Client: What is the starting design, and how does it sit on the target?

Consultant: It is a nanobody against a helix-turn-helix transcriptional regulator from Erysipelothrix, and the predictions give it no reliable placement. All structures and binding effects here are computed, not measured.

Client: These are the sequences, numbered sequentially without an antibody scheme.

Target: MELKPLLSVVSDYVNDEIDRNNYTQRQFAKISGISQSTLVKIVSHDEKAGINSRSIDTLLKNTNTSLTELFEKYGEYK

Starting nanobody: EVQLQASGGGLVQAGGSLRLSCAASRSISELYLFGWYRQAPGKQRELVASITRRGNTYYPDSVKGRFAISRDNAENTVYLQMNSLKPEDTAVYYCNTRMPGVPDFWGQGTQVTVSS

Modelled complex:
């Protein structure tokens, strides 16, 4: 089993959530509790941006999910 | 399968402009994210521009204000307009597309060389 990098998994999740719910980035930043600037880096898959693990924790808590759940859905190439 | 073809690279003097194209082999209207990345010898690949399906763009500070990404769904093509080029922009430029649950699709690179 080959797993994707954490940023790729979180990026896929966030993009999928925004798309399915027709959120703007501003709306999702509010829902997730992270700054718009951090959200843009996640959405854009900016690997060099240095995204803080605390921001990822906040995002997961506020959207009622976990890394385990995200890796189950987005963690492998299909 | 999606095949991506990057083109438009070349040699340009500092202060000049280039427009890169990334043509996809099939419809891109449902693809979530397109990105342009670059890699210079001995350096890590870095994102230089991205555009979402809804048209939201992102640029790192190193190129903000100089580079502009756009997409044309009818032509299945994504563009990168590079202005005010500097020698440090010299790299092989790659295009990429992502869709959740699907392997990343990468284009072949195109060389951009900026002379001083």
């Amino acid at each position: 089993m080959e797993l994707k990098p954490l940023l790729s998994v979180v990026s896929d999740y966030v993009n999928d959530e925004i798309d399915r719910n027709n959120y703007t980035q501003r709306q999702f930043a509010k829902i997730s509790g992270i700054s718009q600037s951090t959200l843009v880096k996640i959405v854009s898959h900016d690997e060099k941006a240095g995204i803080n693990s605390r921001s990822i924790d906040t995002l997961l808590k506020n959207t009622n999910t976990s890394l385990t759940e995200l890796f189950e859905k987005y963690g492998e190439y299909k | 399968e999606v095949q991506l073809q990057a083109s438009g690279g070349g040699l340009v003097q500092a202060g000049g402009s280039l427009r890169l194209s990334c043509a996809a082999s099939r419809s891109i209207s449902e693809l979530y994210l397109f990105g342009w990345y670059r890699q210079a010898p001995g350096k890590q690949r870095e994102l230089v521009a991205s555009i979402t399906r809804r048209g939201n763009t992102y640029y790192p500070d190193s190129v903000k204000g100089r580079f502009a990404i756009s997409r044309d769904n009818a032509e299945n093509t994504v563009y990168l307009q590079m202005n005010s080029l500097k020698p440090e922009d010299t790299a092989v430029y790659y295009c990429n597309t992502r869709m959740p649950g699907v392997p990343d699709f990468w284009g072949q690179g195109t060389q951009v060389t900026v002379s001083s």

The first step changes the nanobody's CDR2: arginine 53 to tyrosine, arginine 54 to lysine and asparagine 56 to aspartate. What happens?

Consultant: The variant is inferior by the score. Neither design docks convincingly, so contacts cannot explain it.

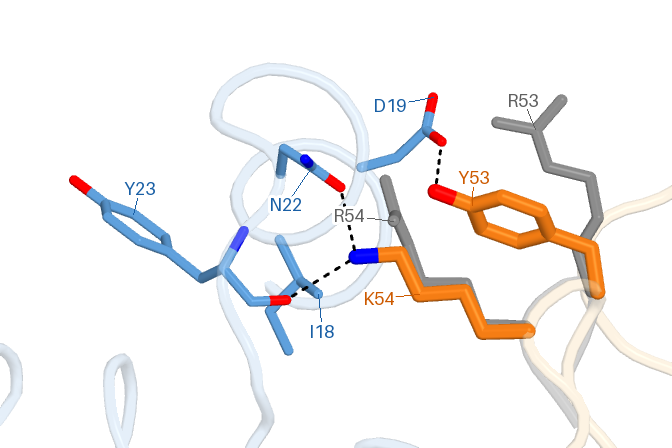
Arginine 53 to tyrosine and arginine 54 to lysine near target Ile18, Asp19, Asn22 and Tyr23, with old side chains gray, new ones orange and target residues blue. In every panel, a dashed line is a polar contact in that particular model; the discussion ignores those that don't recur across predictions.

Client: What about leucine 33 to isoleucine in CDR1, with glycine 101 to lysine in CDR3?

Consultant: That is a predicted loss against the start, and the placement remains uncertain.

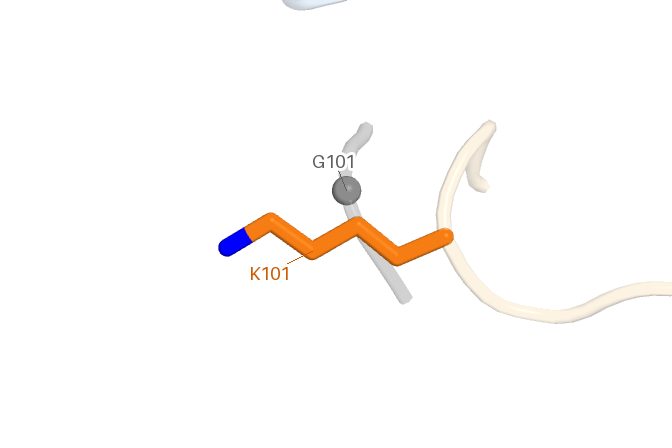
Glycine 101 to lysine, with the old binder overlaid on the new pose and no target residue close enough to draw.

Client: And leucine 33 to isoleucine, threonine 52 to valine and asparagine 56 to arginine?

Consultant: They are predicted to impair binding, again with no dependable interface to interpret.

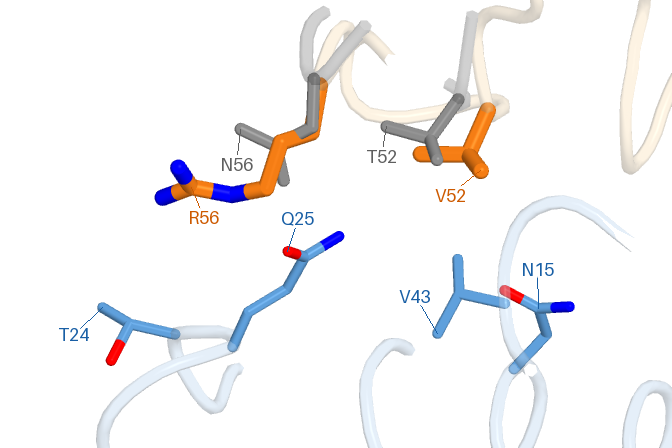
Threonine 52 to valine and asparagine 56 to arginine near target Asn15, Thr24, Gln25 and Val43.

Client: How does arginine 98 to methionine, in CDR3, fare alone?

Consultant: It is inferior by the score. A positive charge goes, but without a settled pose its role is unclear. The start remains the best design so far.

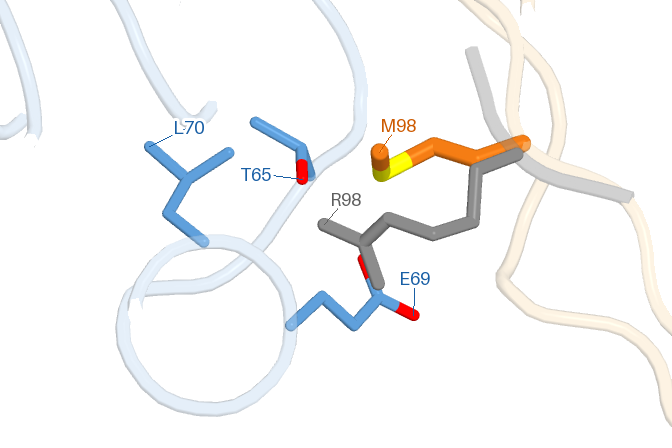
Arginine 98 to methionine near target Thr65, Glu69 and Leu70, with the old binder overlaid on the new pose.

Client: Next is asparagine 56 to aspartate with valine 102 to tyrosine.

Consultant: This is a predicted gain, and both carry forward. A credible pose emerges, with binder Asp56 against target Gln25 and binder Tyr102 against Lys78, the target's last residue. An aromatic ring can lie along lysine's hydrocarbon stem, which may help. Still, neither mutation is isolated, and Asp56 also appears in the first step's loss.

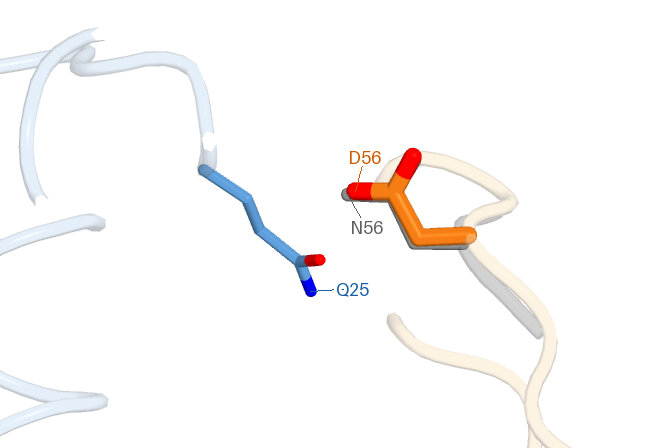
Asparagine 56 to aspartate beside target Gln25.

Client: From there, what do proline 100 to alanine and proline 103 to glycine do?

Consultant: The pair is predicted to impair binding. Binder Pro100 rests on target Asp12 and Asp16, whereas alanine only grazes Asp16. Position 103 trades packing on target Tyr77 for a brush with Lys4. Binder Gly101 loses its backbone hydrogen bond to target Asp12, and binder Arg98 nears the similarly charged target Lys4. Removing both rigid prolines may loosen this version of CDR3.

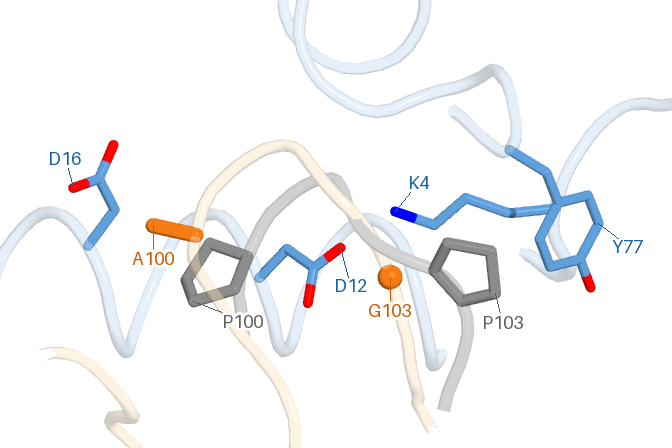
Proline 100 to alanine and proline 103 to glycine near target Lys4, Asp12, Asp16 and Tyr77.

Client: Suppose we combine arginine 98 to methionine, glycine 101 to arginine and proline 103 to arginine?

Consultant: The predicted loss is large, and the pose becomes unreliable. In the best design so far, binder Arg98 forms a salt bridge with target Asp12 and lies against His45. Methionine cannot make that bridge, and the new arginines may be unwelcome near the target's lysines.

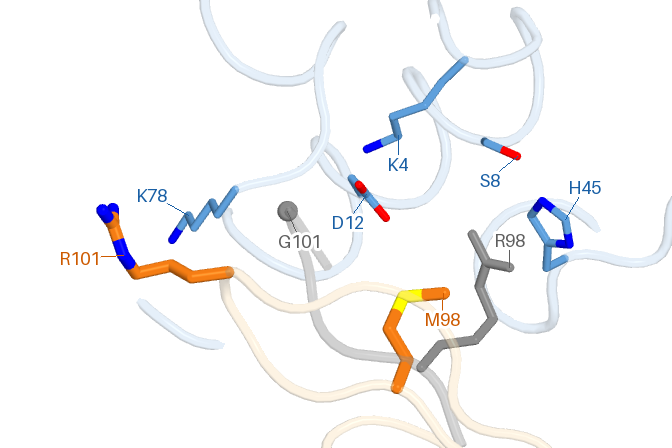
Arginine 98 to methionine and glycine 101 to arginine, overlaid on the earlier pose near target Lys4, Asp12, His45 and Lys78.

Client: What about glycine 101 to leucine, proline 103 to glycine and aspartate 104 to glutamate?

Consultant: This variant is superior by the score and becomes the best design so far. Binder Leu101 gives up glycine's hydrogen bond to target Asp12, keeps the backbone bond with Lys78 and settles against Lys73 and Tyr74 in the target's last helix. Their stem and ring plausibly suit a nonpolar side chain. Binder Gly103 and Glu104 only skim target Tyr77, but binder Arg98 gains a hydrogen bond to it. Binder Pro100 adds packing on target Tyr74 and a backbone bond to Lys4. The credit belongs to the set.

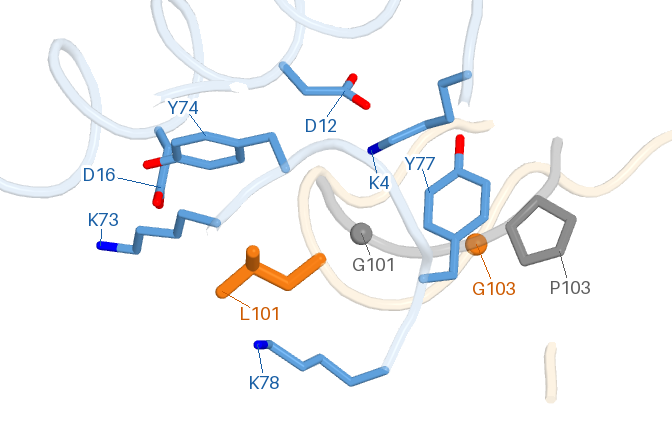
Glycine 101 to leucine and proline 103 to glycine near target Lys73, Tyr74, Tyr77 and Lys78.

Client: And leucine 33 to phenylalanine with aspartate 56 to glycine?

Consultant: Together they are predicted to impair binding severely. Binder Phe33 reaches target His45 as well as leucine's partner, Ser44, but position 56 lets go of target Gln25, and binder Pro100 leaves target Tyr74. The ring may be too bulky, the glycine too small, or both.

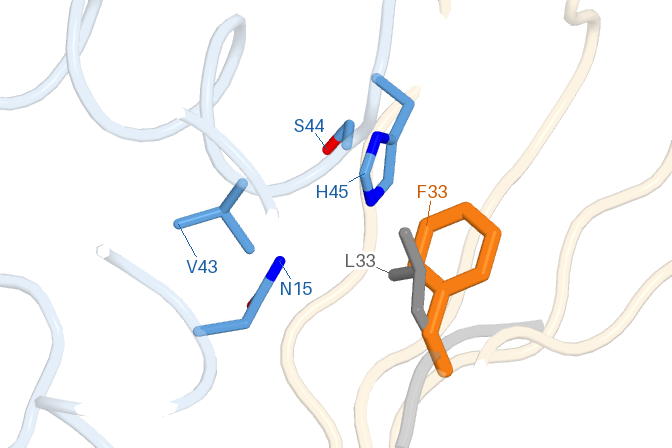
Leucine 33 to phenylalanine near target Asn15, Val43, Ser44 and His45.

Client: How about threonine 52 to proline with leucine 101 to arginine?

Consultant: A predicted loss follows. Binder Arg101 keeps contact with target Tyr74 and the backbone bond to Lys78, but brings positive charge close to Lys73 and Lys78, suggesting repulsion. Binder Pro52 sits more firmly on target Val43 than threonine does, yet CDR2 loses Ser50's hydrogen bond to target Ser44 and Asp56's contact with target Gln25. New contacts with target Asp16 and Ile18 apparently fail to compensate.

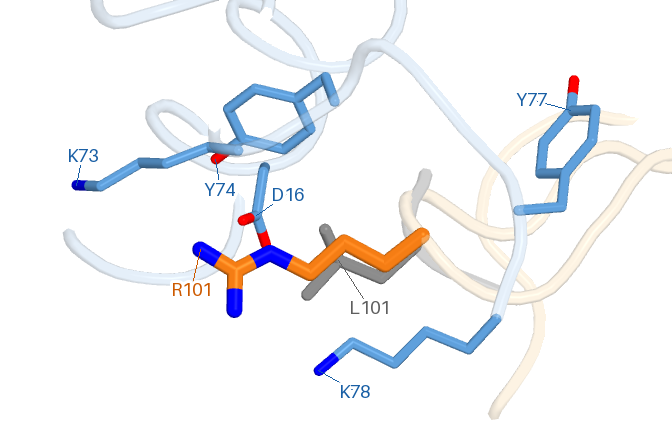
Leucine 101 to arginine near target Lys73, Tyr74, Tyr77 and Lys78.

Client: What comes of leucine 31 to phenylalanine, in CDR1, with proline 100 to alanine?

Consultant: They are predicted to improve binding, and both stay. The contacts explain this poorly. Position 31 has no steady partner either way, and binder Ala100 keeps only target Asp12 among proline's contacts. Binder Arg98 even loses its salt bridge and its bond to target Tyr77. One possible benefit is that binder Tyr32 leaves target Asp19 and hydrogen-bonds to Asp12 and His45. Since Ala100 also features in an earlier loss, its value may depend on its neighbours.

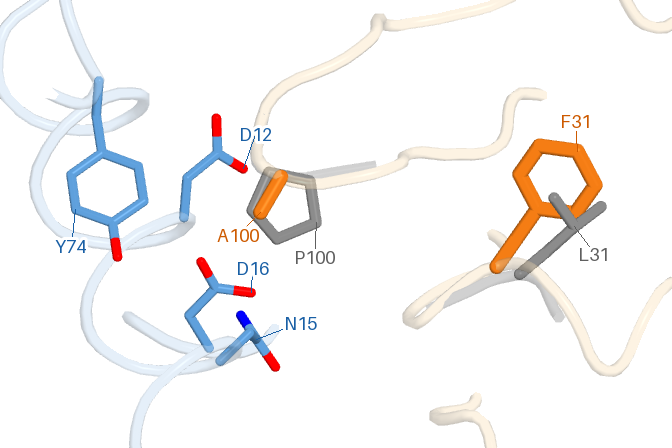
Leucine 31 to phenylalanine and proline 100 to alanine, with target Asp12, Asn15, Asp16 and Tyr74.

Client: Then tyrosine 32 to histidine with glutamate 104 to lysine?

Consultant: That variant is far inferior by the score and has no trustworthy pose. It replaces binder Tyr32, which touches target Asp12, Asn15 and His45, and binder Glu104, which by now rests on target Tyr77. Reversing charge near the target's tail may hurt, though the effects cannot be separated.

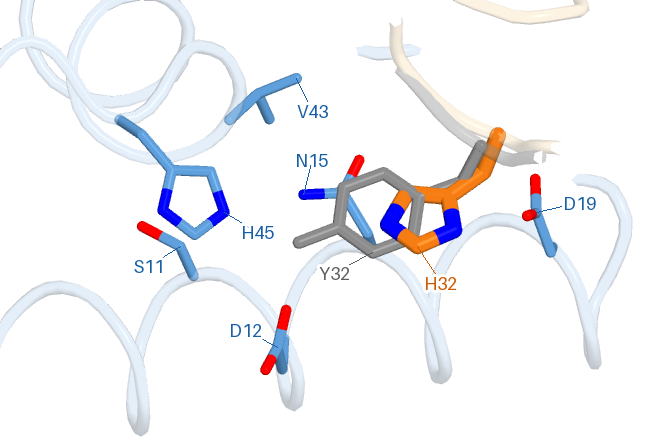
Tyrosine 32 to histidine, overlaid on the earlier pose near target Asp12, Asn15, Asp19 and His45.

Client: What does methionine 99 to tryptophan do by itself?

Consultant: It brings a large predicted loss. Binder Met99 only brushes target Tyr77, tryptophan finds no steady partner, and binder Ala100 slips off target Asp12. The bulky ring may disturb the shape of CDR3.

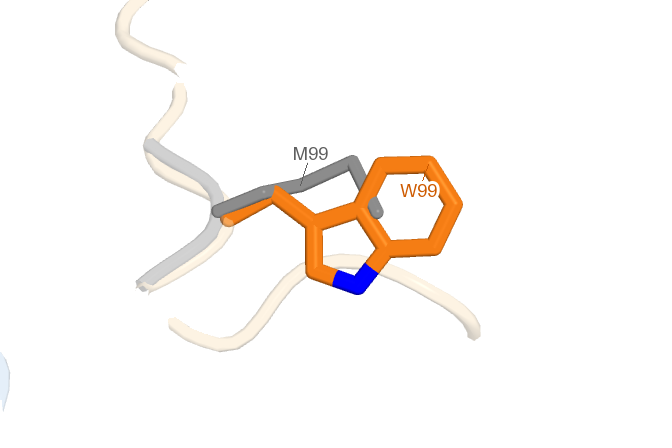
Methionine 99 to tryptophan, with no target residue close enough to draw.

Client: And aspartate 56 to proline, tyrosine 58 to arginine and tyrosine 102 to proline?

Consultant: These are predicted to impair binding greatly, leaving the placement uncertain. Binder Tyr58 spreads across target Val40, Lys41, Ser44 and Asp46, hydrogen-bonding to the last, and arginine may fit that surface badly. The prolines also replace the partners of target Gln25 and Lys78 and constrain the backbone.

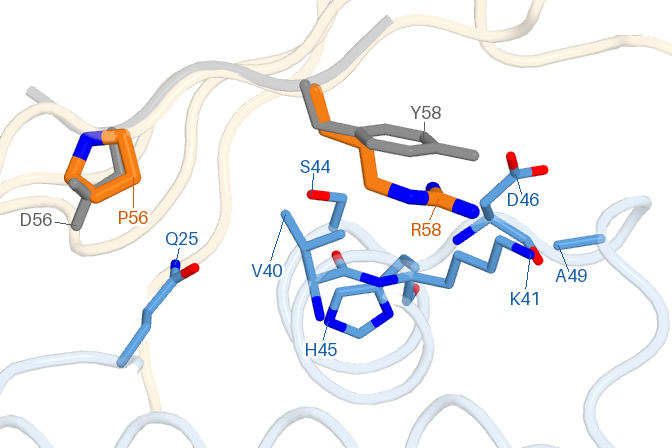
Aspartate 56 to proline and tyrosine 58 to arginine, overlaid on the earlier pose near target Gln25, Val40, Lys41, Ser44 and Asp46.

Client: What about tyrosine 32 to asparagine alone?

Consultant: It is superior by the score, giving a new best design so far. Binder Asn32 gives up tyrosine's bonds to target Asp12 and His45, stays against Asn15 and hydrogen-bonds to Asp19 on the same helix. Binder Arg98 loses a hydrogen bond to target His45, but binder Ser50, Arg53 and Arg54 gain packing on target Ser44, Asp19 and Tyr23, respectively. The compact amide may let CDR2 settle closer.

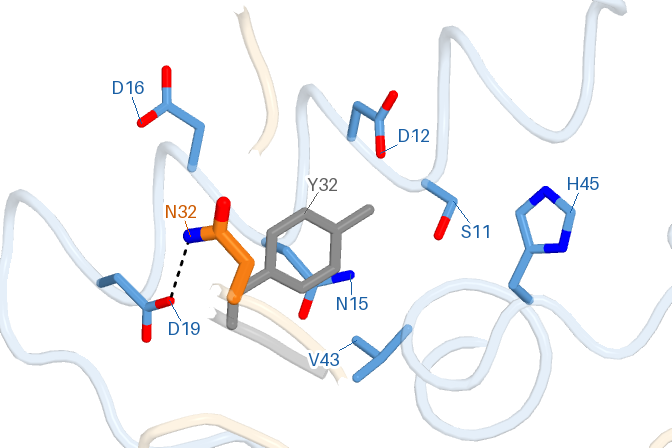
Tyrosine 32 to asparagine near target Asp12, Asn15, Asp19 and His45.

Client: From there, asparagine 32 to serine with methionine 99 to arginine?

Consultant: The result is a large predicted loss. Binder Ser32 keeps target Asn15 but loses the bond to Asp19, perhaps being too short. Binder Arg99, like methionine, only grazes target Tyr77. Binder Glu104 leaves that residue, though binder Ala100 gains a backbone bond to target Lys4.

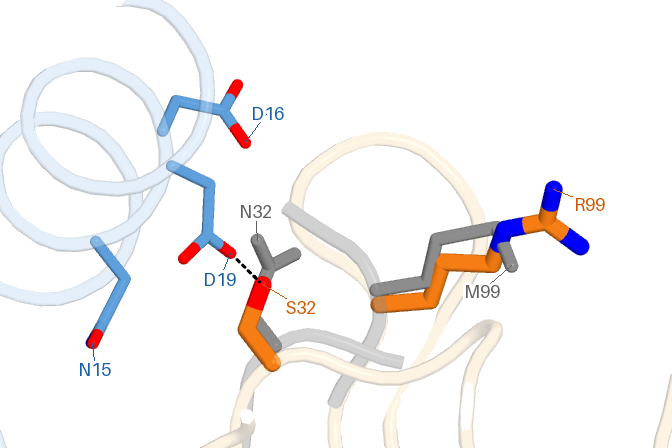
Asparagine 32 to serine and methionine 99 to arginine, with target Asn15, Asp16 and Asp19.

Client: And asparagine 32 to serine, leucine 33 to phenylalanine and leucine 101 to phenylalanine?

Consultant: This is far inferior by the score. Binder Ser32 scarcely reaches target Asn15 and Asp19. Binder Phe33 adds packing on target His45 and Phe101 on target Lys78, but binder Ala100 loses target Asp12 and Asp16. The larger rings may displace neighbouring contacts.

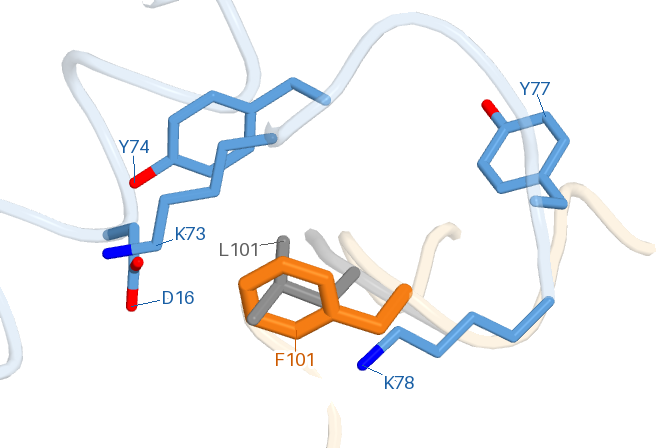
Leucine 101 to phenylalanine near target Lys73, Tyr74, Tyr77 and Lys78.

Client: Which design is best overall?

Consultant: The one from the tyrosine 32 to asparagine step, far superior to the start by the score and with a confidently predicted interface. It carries Phe31, Asn32, Asp56, Ala100, Leu101, Tyr102, Gly103 and Glu104.

Final nanobody: EVQLQASGGGLVQAGGSLRLSCAASRSISEFNLFGWYRQAPGKQRELVASITRRGDTYYPDSVKGRFAISRDNAENTVYLQMNSLKPEDTAVYYCNTRMALYGEFWGQGTQVTVSS

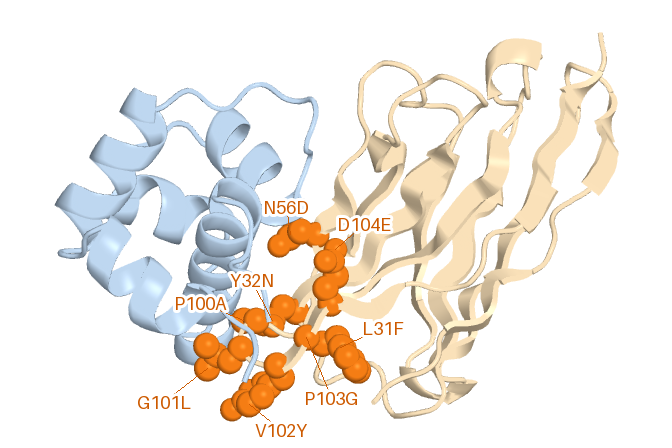
The final complex, with the target pale blue, the binder pale orange and side chains that differ from the start as orange spheres.

Client: So what does this target want from a binder?

Consultant: The predictions favor contact with three areas. Along the target's acidic helix, they favor a compact amide at binder position 32 for Asp19, arginine at 98 for Asp12, where the final model shows the salt bridge again, and alanine at 100 against Asp12 and Asp16.

Around target Ser44 to Lys48, they favor binder Leu33, Ser50's hydroxyl and Tyr58's ring, supported by framework Tyr37 bonding to the His45 backbone, Glu46 pairing with Lys48, and Leu47 packing alongside. Nearby, binder Arg54 and Asp56 meet target Tyr23 and Gln25.

At the target's C-terminal end, they favor nonpolar leucine at binder position 101, aromatic tyrosine at 102 and glutamate at 104, against target Lys73, Tyr74, Tyr77 and Lys78.

They disfavor tryptophan at binder position 99. On the weaker evidence of combined mutations, they also disfavor added positive charge in CDR3, serine at 32, phenylalanine at 33 or 101, and replacing Asp56 or Tyr58.